# Substitutions in a minibinder against ribosomal protein uS17

The binder covered a stretch of β-strands and an adjoining loop on small ribosomal subunit protein uS17, a surface where hydrophobic side chains lie among lysines and arginines. All structures and binding outcomes here were computed, not measured.

Target: MSELNSTNPVATSPTPTAAAAGPAPVRRGQRKERIGVVVSNKMHKTIVVRVERRFPHPRYGKIITAYKKFYAHDETNQAQVGDRVRIMECRPLSKTKRWRLVEILERAAATPAASA

Starting binder: EEDEEEEEIDEDQAKEIFKDFIREFREDMRSGSLSPSYLEYMISWAYQLHDFFEDELGEEFEEFLRLVERYLRR

Folding the sequences together gives this model.
Amino acid sequence: MSELNSTNPVATSPTPTAAAAGPAPVRRGQRKERIGVVVSNKMHKTIVVRVERRFPHPRYGKIITAYKKFYAHDETNQAQVGDRVRIMECRPLSKTKRWRLVEILERAAATPAASA
Amino acid sequence: EEDEEEEEIDEDQAKEIFKDFIREFREDMRSGSLSPSYLEYMISWAYQLHDFFEDELGEEFEEFLRLVERYLRR
């Protein structure tokens, strides 16, 4: 029982380059995805997702973290406050709603969802 | 409390950073101290910021692009 000998598939993973050097902006027409945490689901079929993104400061070199709230369509009202979700850019559903819930990546940690 | 402020930036703060960025770019244009690699870096950074904030920084982004076009059209 000393060593578990399970068949491991060959993992060939090229080392991904961090987003450090790529001046490769997202081209127009390419759908965008964002990952964030649901901060509100009070609207019918609409969730508010807080997304953050890190940028190097253009002069000082330190990393800054930017935040923005995105409004996404949740057709089945399945996302709950605190869930970590992935949203994707879509054709405008309304003047303010240009994103759609794609997947719930992680449910709110064990907790505050339904304290009643 | 360990949650110091070390504030992350919101769109208002990002707008101010972008305005400072444009001001510095304009000065560099006047002095002629823009290397091609530095210009590419500035353009890439501006695109990434605008991609995230979209219309919130639309005016600043358009102003930056206009300055870049003027500089390159020499």

Initially, Ile9 in the 74-residue binder's N-terminal loop paired with the backbone of target Thr65 and Tyr67. Binder helix 2 ran from the target's loop at Pro58, past Phe55, to the strands around Val51 and Ala66. Each mutant was compared with its parent, the best design up to that point.

## S44D

Scored against the target, S44D showed no appreciable change in predicted affinity. Neither serine nor aspartate at this helix 2 position kept a steady target contact. Binder Asp55 gained a salt bridge to target Arg98, but the parent stayed.

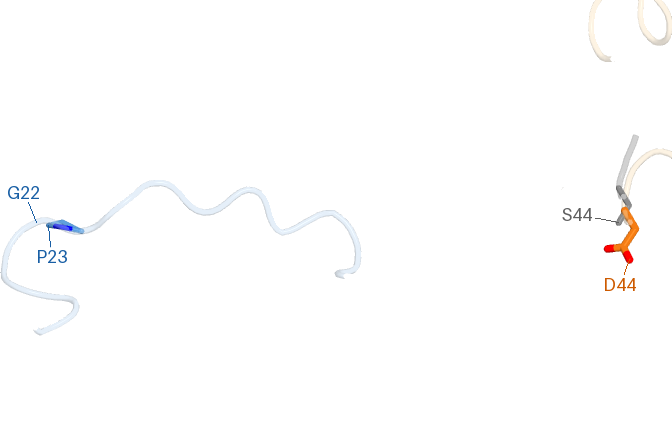
S44D with target Gly22 and Pro23, showing the old side chain in gray, the new in orange and target residues in blue. Here and below, any dashes link polar atoms that lie close in one sampled model; only those that persist from model to model count as bonds in the text.

## Q48N+E54K

In mutant Q48N+E54K, predicted binding was preserved. Asn48 rested on target Phe55 as glutamine had. The charge reversal in helix 3 removed a salt bridge to target Lys68 and put Lys54 near target Lys32. Binder Glu56 took over that bridge, perhaps compensating. Neither substitution was kept.

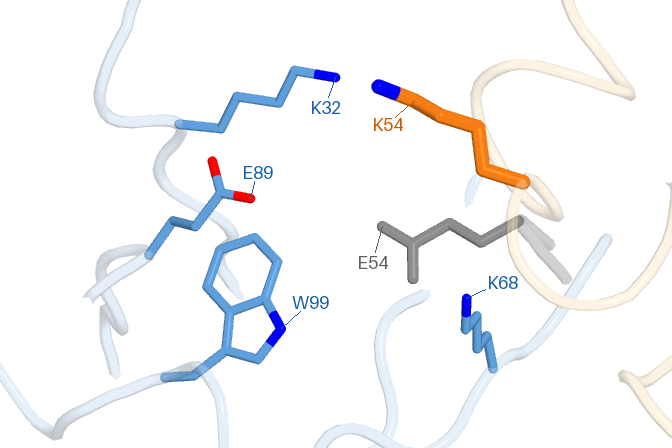
E54K with target Lys32, Lys68, Glu89 and Trp99.

## I9M+D10N+F21I+Y41W

The computed verdict on I9M+D10N+F21I+Y41W was essentially unchanged binding. Met9 maintained the loop's packing and backbone pairing, while Asn10 remained peripheral. Ile21 and Trp41 still met target Pro58, the larger tryptophan also reaching Pro56. The parent was retained.

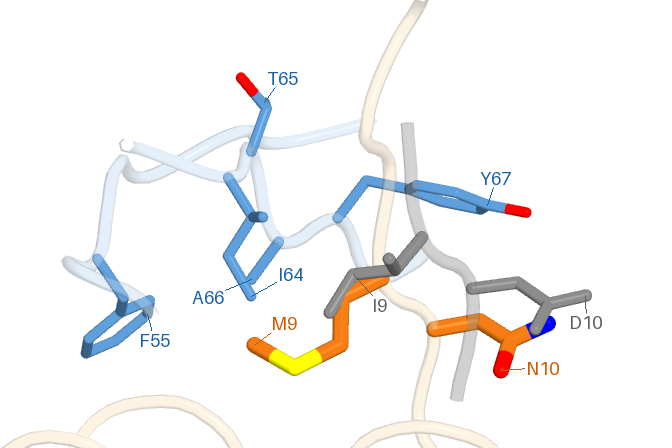
I9M and D10N with target Phe55 and Ile64 through Tyr67.

## D51E+F53Y

Modeling suggested that, upon D51E+F53Y, the binder gained affinity. The longer Glu51 kept the salt bridges to target Lys32, Arg34 and Arg53 and added packing against Lys32. Just past helix 2, Tyr53 still lay against target Ala66 and Lys68, and its hydroxyl could now hydrogen-bond to the Tyr67 backbone. Either substitution may have helped, and both were carried forward.

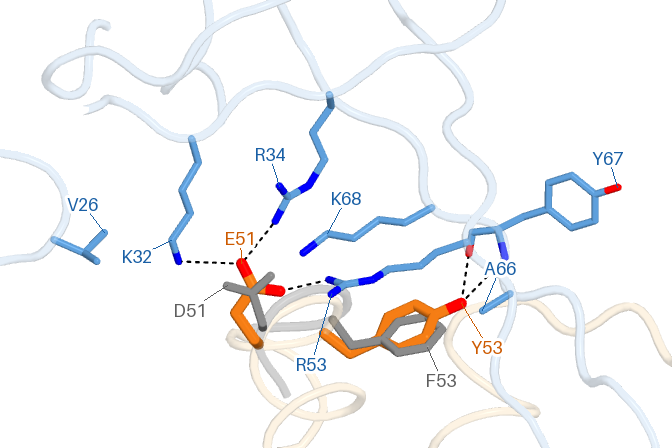
D51E and F53Y with target Lys32, Arg34, Arg53 and Ala66 through Lys68.

## E6Y

E6Y, assessed against the target, gave about the same predicted affinity. Glu6 in the N-terminal loop had formed a salt bridge with target Arg54 and a hydrogen bond with Thr65, whereas tyrosine only grazed Ile63 and Thr65. Those polar contacts seemed dispensable. The parent stayed.

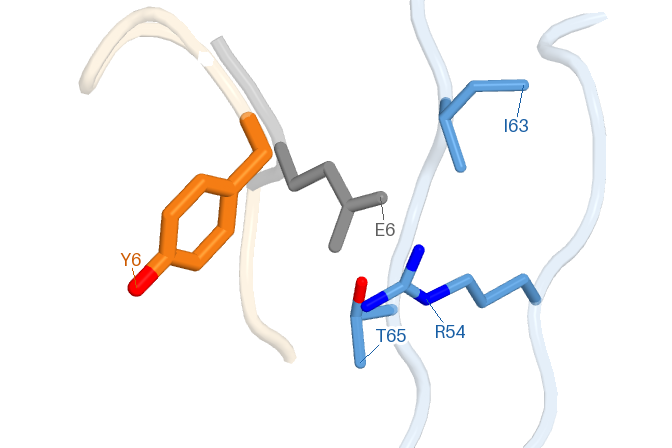
E6Y with target Arg54, Ile63 and Thr65.

## I9K+F52H

In mutant I9K+F52H, predicted binding was diminished. Lys9 lost isoleucine's backbone pairing and its hold on target Ile64 and Ala66. Phe52 had covered a broad patch including target Val51, Phe55 and Phe70, but histidine reached only Arg53 and Lys68, and the binder shifted. Polar side chains probably suited these hydrophobic sites poorly. The pair was dropped.

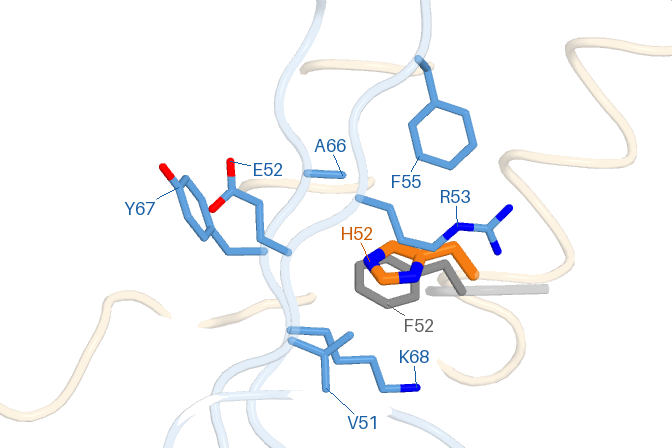
F52H with target Val51, Arg53, Phe55 and Ala66 through Lys68.

## E7N+Y41R

The verdict on E7N+Y41R was improved predicted binding. Asn7 gave up a salt bridge to target Lys62 and backbone pairing with Ile63, while staying paired with Thr65. In helix 2, Arg41 kept tyrosine's contact with target Pro58 and added a hydrogen bond to its backbone. Binder Tyr38 and Met42 also closed onto that proline, so a better grip on the loop is a plausible explanation. This became the parent.

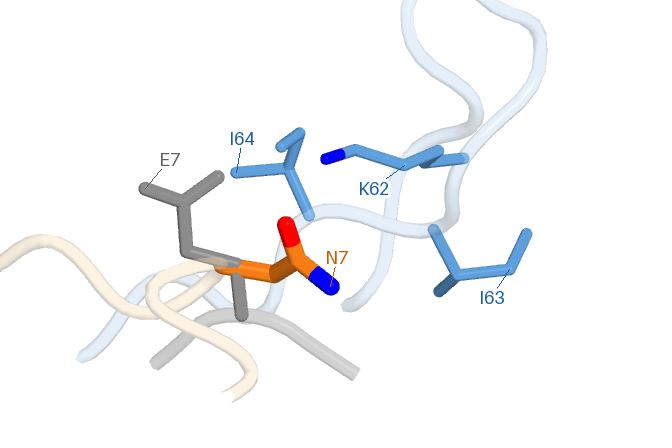
E7N with target Lys62, Ile63 and Ile64.

## N7L+Y53M

Modeling suggested that N7L+Y53M cost the binder much of its affinity. Leu7 restored backbone pairing with target Ile63, but Met53 merely brushed Ala66 and Lys68 and lacked the hydrogen bond to Tyr67. Losing the binder's tyrosine seemed the likelier cause, and both substitutions were discarded.

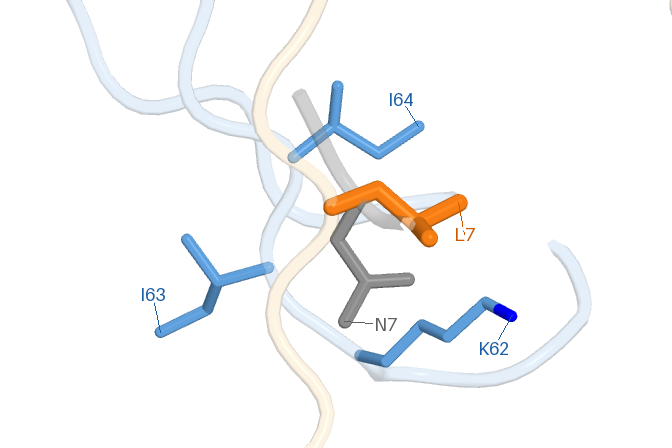
N7L with target Lys62, Ile63 and Ile64.

## Y53F+E56A

Scored against the target, Y53F+E56A showed a large loss in predicted affinity. Without the hydroxyl, residue 53 lost its bond to target Tyr67 and touched only Ala66. Ala56 in helix 3 could not replace glutamate's salt bridge to target Lys68. Either loss could have mattered, and the parent stood.

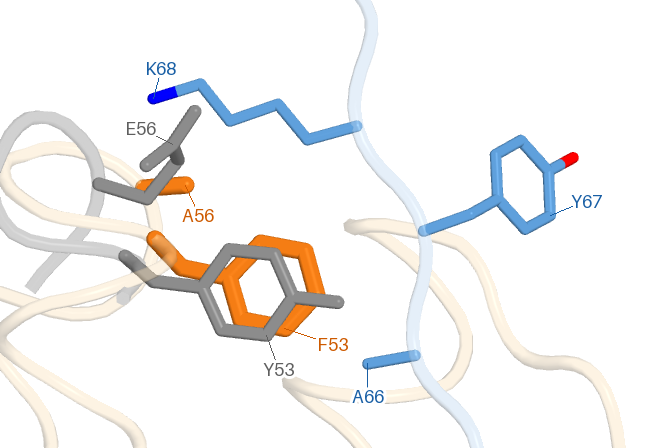
Y53F and E56A with target Ala66, Tyr67 and Lys68.

## E11A+L49M

In mutant E11A+L49M, modeled binding was diminished. The binder's loop residue Glu11 had leaned on target Lys68 and hydrogen-bonded to the Lys69 backbone, and alanine did neither. Met49 met target Phe55 as leucine had, which pointed tentatively to the alanine. The mutant was set aside.

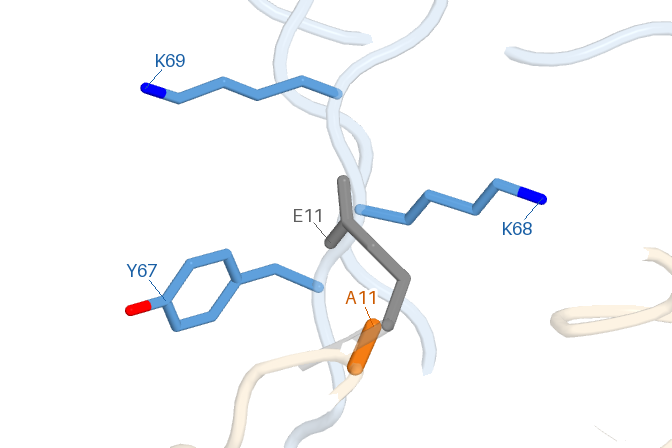
E11A with target Tyr67, Lys68 and Lys69.

## Y53W

The computed verdict on Y53W was greatly reduced binding. Tryptophan kept only the contact with target Ala66, and backbone bonds from binder Asn7 to target Thr65 and binder Ile9 to target Tyr67 disappeared. This single substitution suggested that aromaticity was not enough, and that the site needed tyrosine's shape and hydroxyl. Tyr53 stayed.

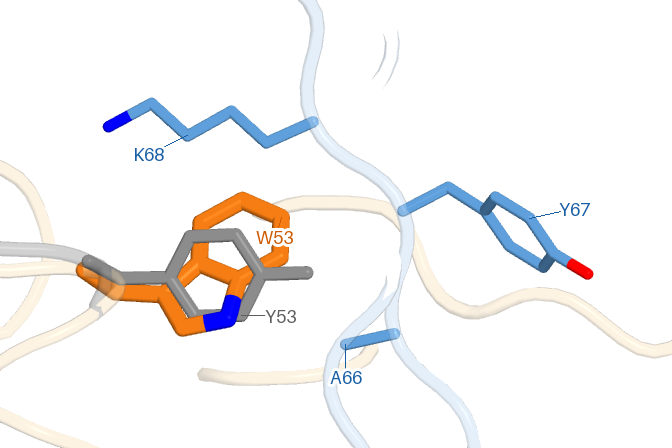
Y53W with target Ala66, Tyr67 and Lys68.

## W45F+Q48N+L49M+F52L

Modeling suggested that, with W45F+Q48N+L49M+F52L in helix 2, the binder gained affinity. Phe45 kept tryptophan's contacts with target Phe55 and Pro58 and added Ile64. Asn48 and Met49 remained on target Phe55, while Leu52 covered the old phenylalanine patch apart from that residue. Smaller side chains may have let the helix seat better, although no substitution can be credited alone. All four were carried forward.

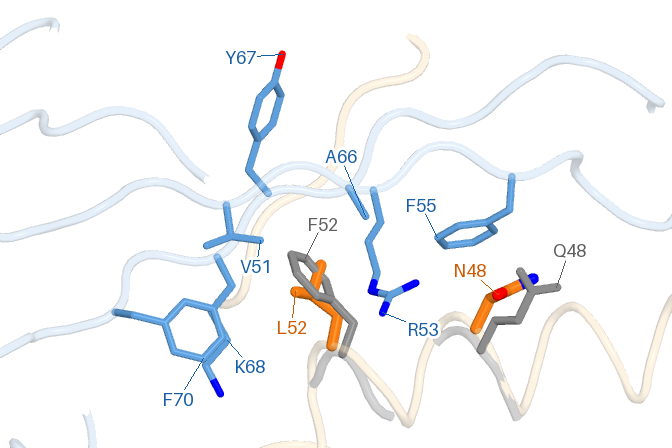
F52L and Q48N with target Val51, Arg53, Phe55, Ala66 and Phe70.

## E1G

E1G, scored against the target, gave a gain in predicted affinity. The binder's first residue had no steady target contact before or after, so the contacts did not explain this. Gly1 was kept.

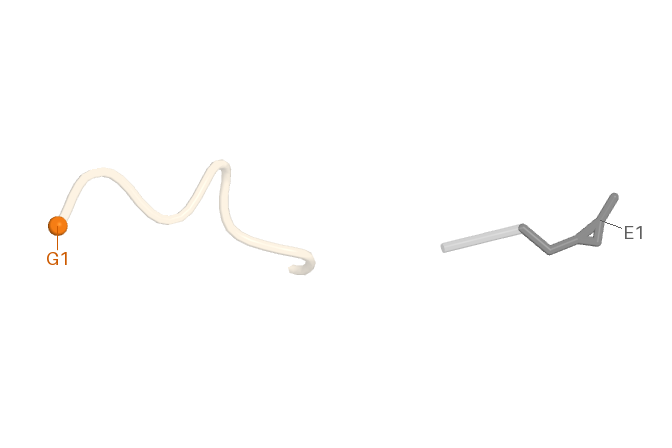
E1G, with the old binder laid onto the new pose and no target residue near enough to draw.

## E51F+L52R

In mutant E51F+L52R, predicted binding was sharply diminished, and the binder could not be placed reliably on the target. In the parent, Glu51 had hydrogen-bonded through its backbone to target Arg34, and Leu52 had filled the patch around target Val51 and Ala66. Removing an acid near basic residues while putting a positive charge on that patch was presumably unfavorable. The parent stayed.

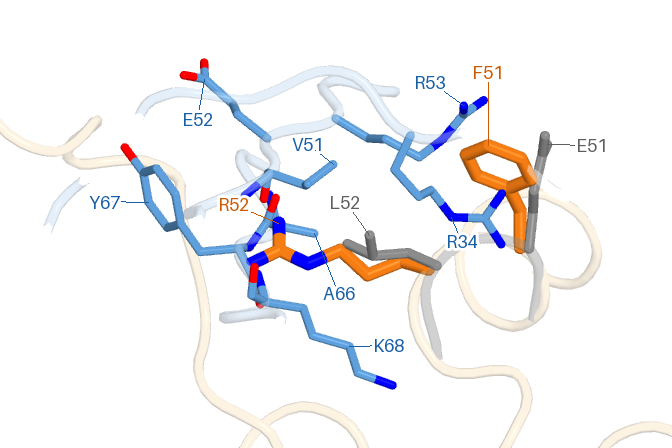
L52R and E51F laid onto the parent's pose, with target Arg34, Val51, Arg53 and Ala66 through Lys68.

## E8M+E54W

The verdict on E8M+E54W was reduced predicted binding. Met8 lay against target Tyr67 as glutamate had, whereas Trp54 lost a salt bridge to target Lys32. That may have contributed, though an earlier parent had tolerated lysine at position 54. Neither substitution was kept.

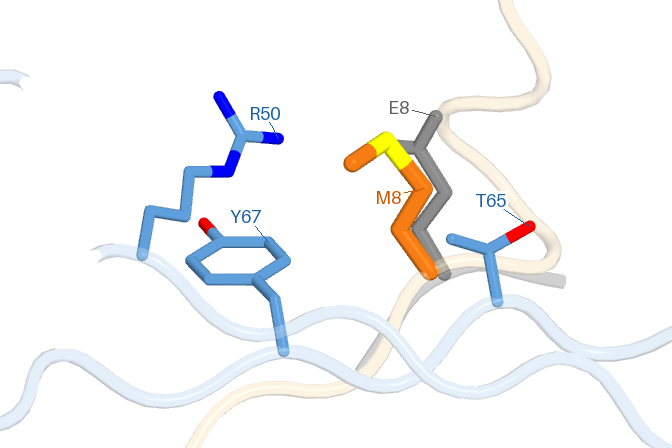
E8M, with the old binder laid onto the new pose, beside target Arg50, Thr65 and Tyr67.

## E54P+D55E

Modeling suggested that, upon E54P+D55E, the binder lost a great deal of affinity. Pro54 gave up the bridge to target Lys32, and Glu55 held target Arg98 but no longer Lys68. Proline, which lacks a backbone NH, may also have altered the start of helix 3. The pair was discarded.

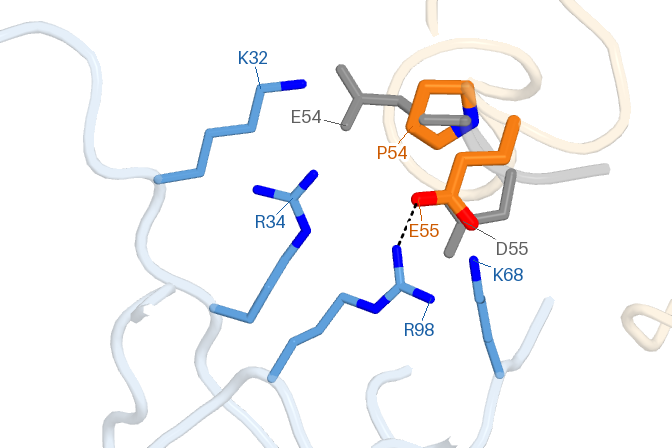
D55E and E54P with target Lys32, Arg34, Lys68 and Arg98.

## D28L

Scored against the target, D28L showed little change in predicted affinity. Aspartate and leucine at this helix 1 position both just skimmed target Arg59, and the parent was retained.

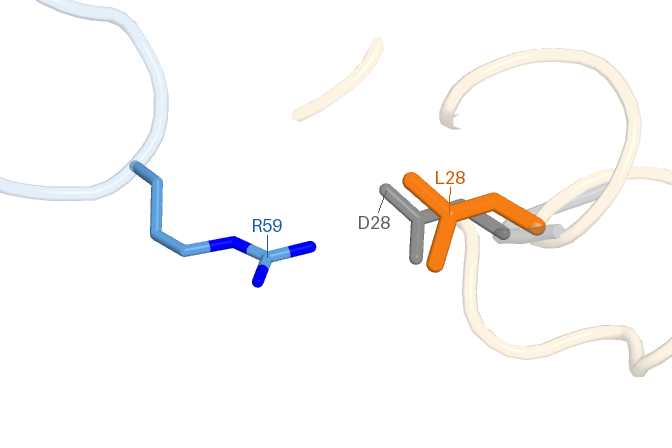
D28L with target Arg59.

## The resulting design and what uS17 favors

The best design carried E1G+E7N+Y41R+W45F+Q48N+L49M+D51E+F52L+F53Y. It was predicted to bind far better than the start, through a confidently modeled interface.

Final binder: GEDEEENEIDEDQAKEIFKDFIREFREDMRSGSLSPSYLERMISFAYNMHELYEDELGEEFEEFLRLVERYLRR

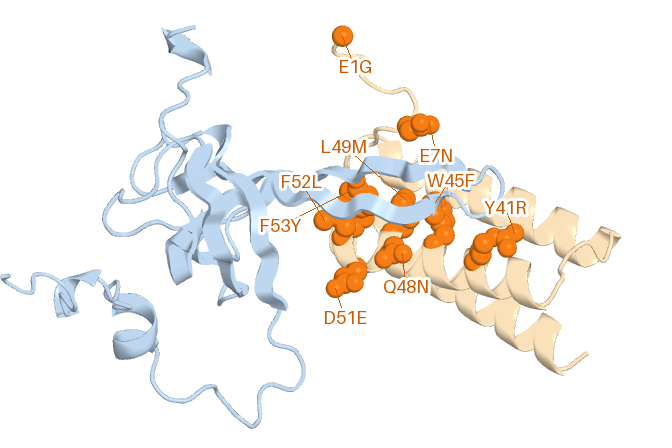
The final complex, with the target in pale blue, the binder in pale orange and side chains that differ from the start as orange spheres.

The predictions most clearly favored tyrosine at binder position 53, bonded to the backbone of target Tyr67. They also favored hydrophobic residues at 9 and 52, the first in a loop paired with the target's strand and the second covering the patch around target Val51. Along helix 2, the preferred combination put Phe45 and Met49 on target Phe55, with Arg41 donating a hydrogen bond to the backbone of target Pro58. Acidic residues at binder positions 54 to 56 complemented target Lys32, Lys68 and Arg98.

The predictions argued against replacing Tyr53. From combined substitutions only, they also disfavored polar or positive residues at 9 and 52, shortening Glu11, and tryptophan or proline at 54.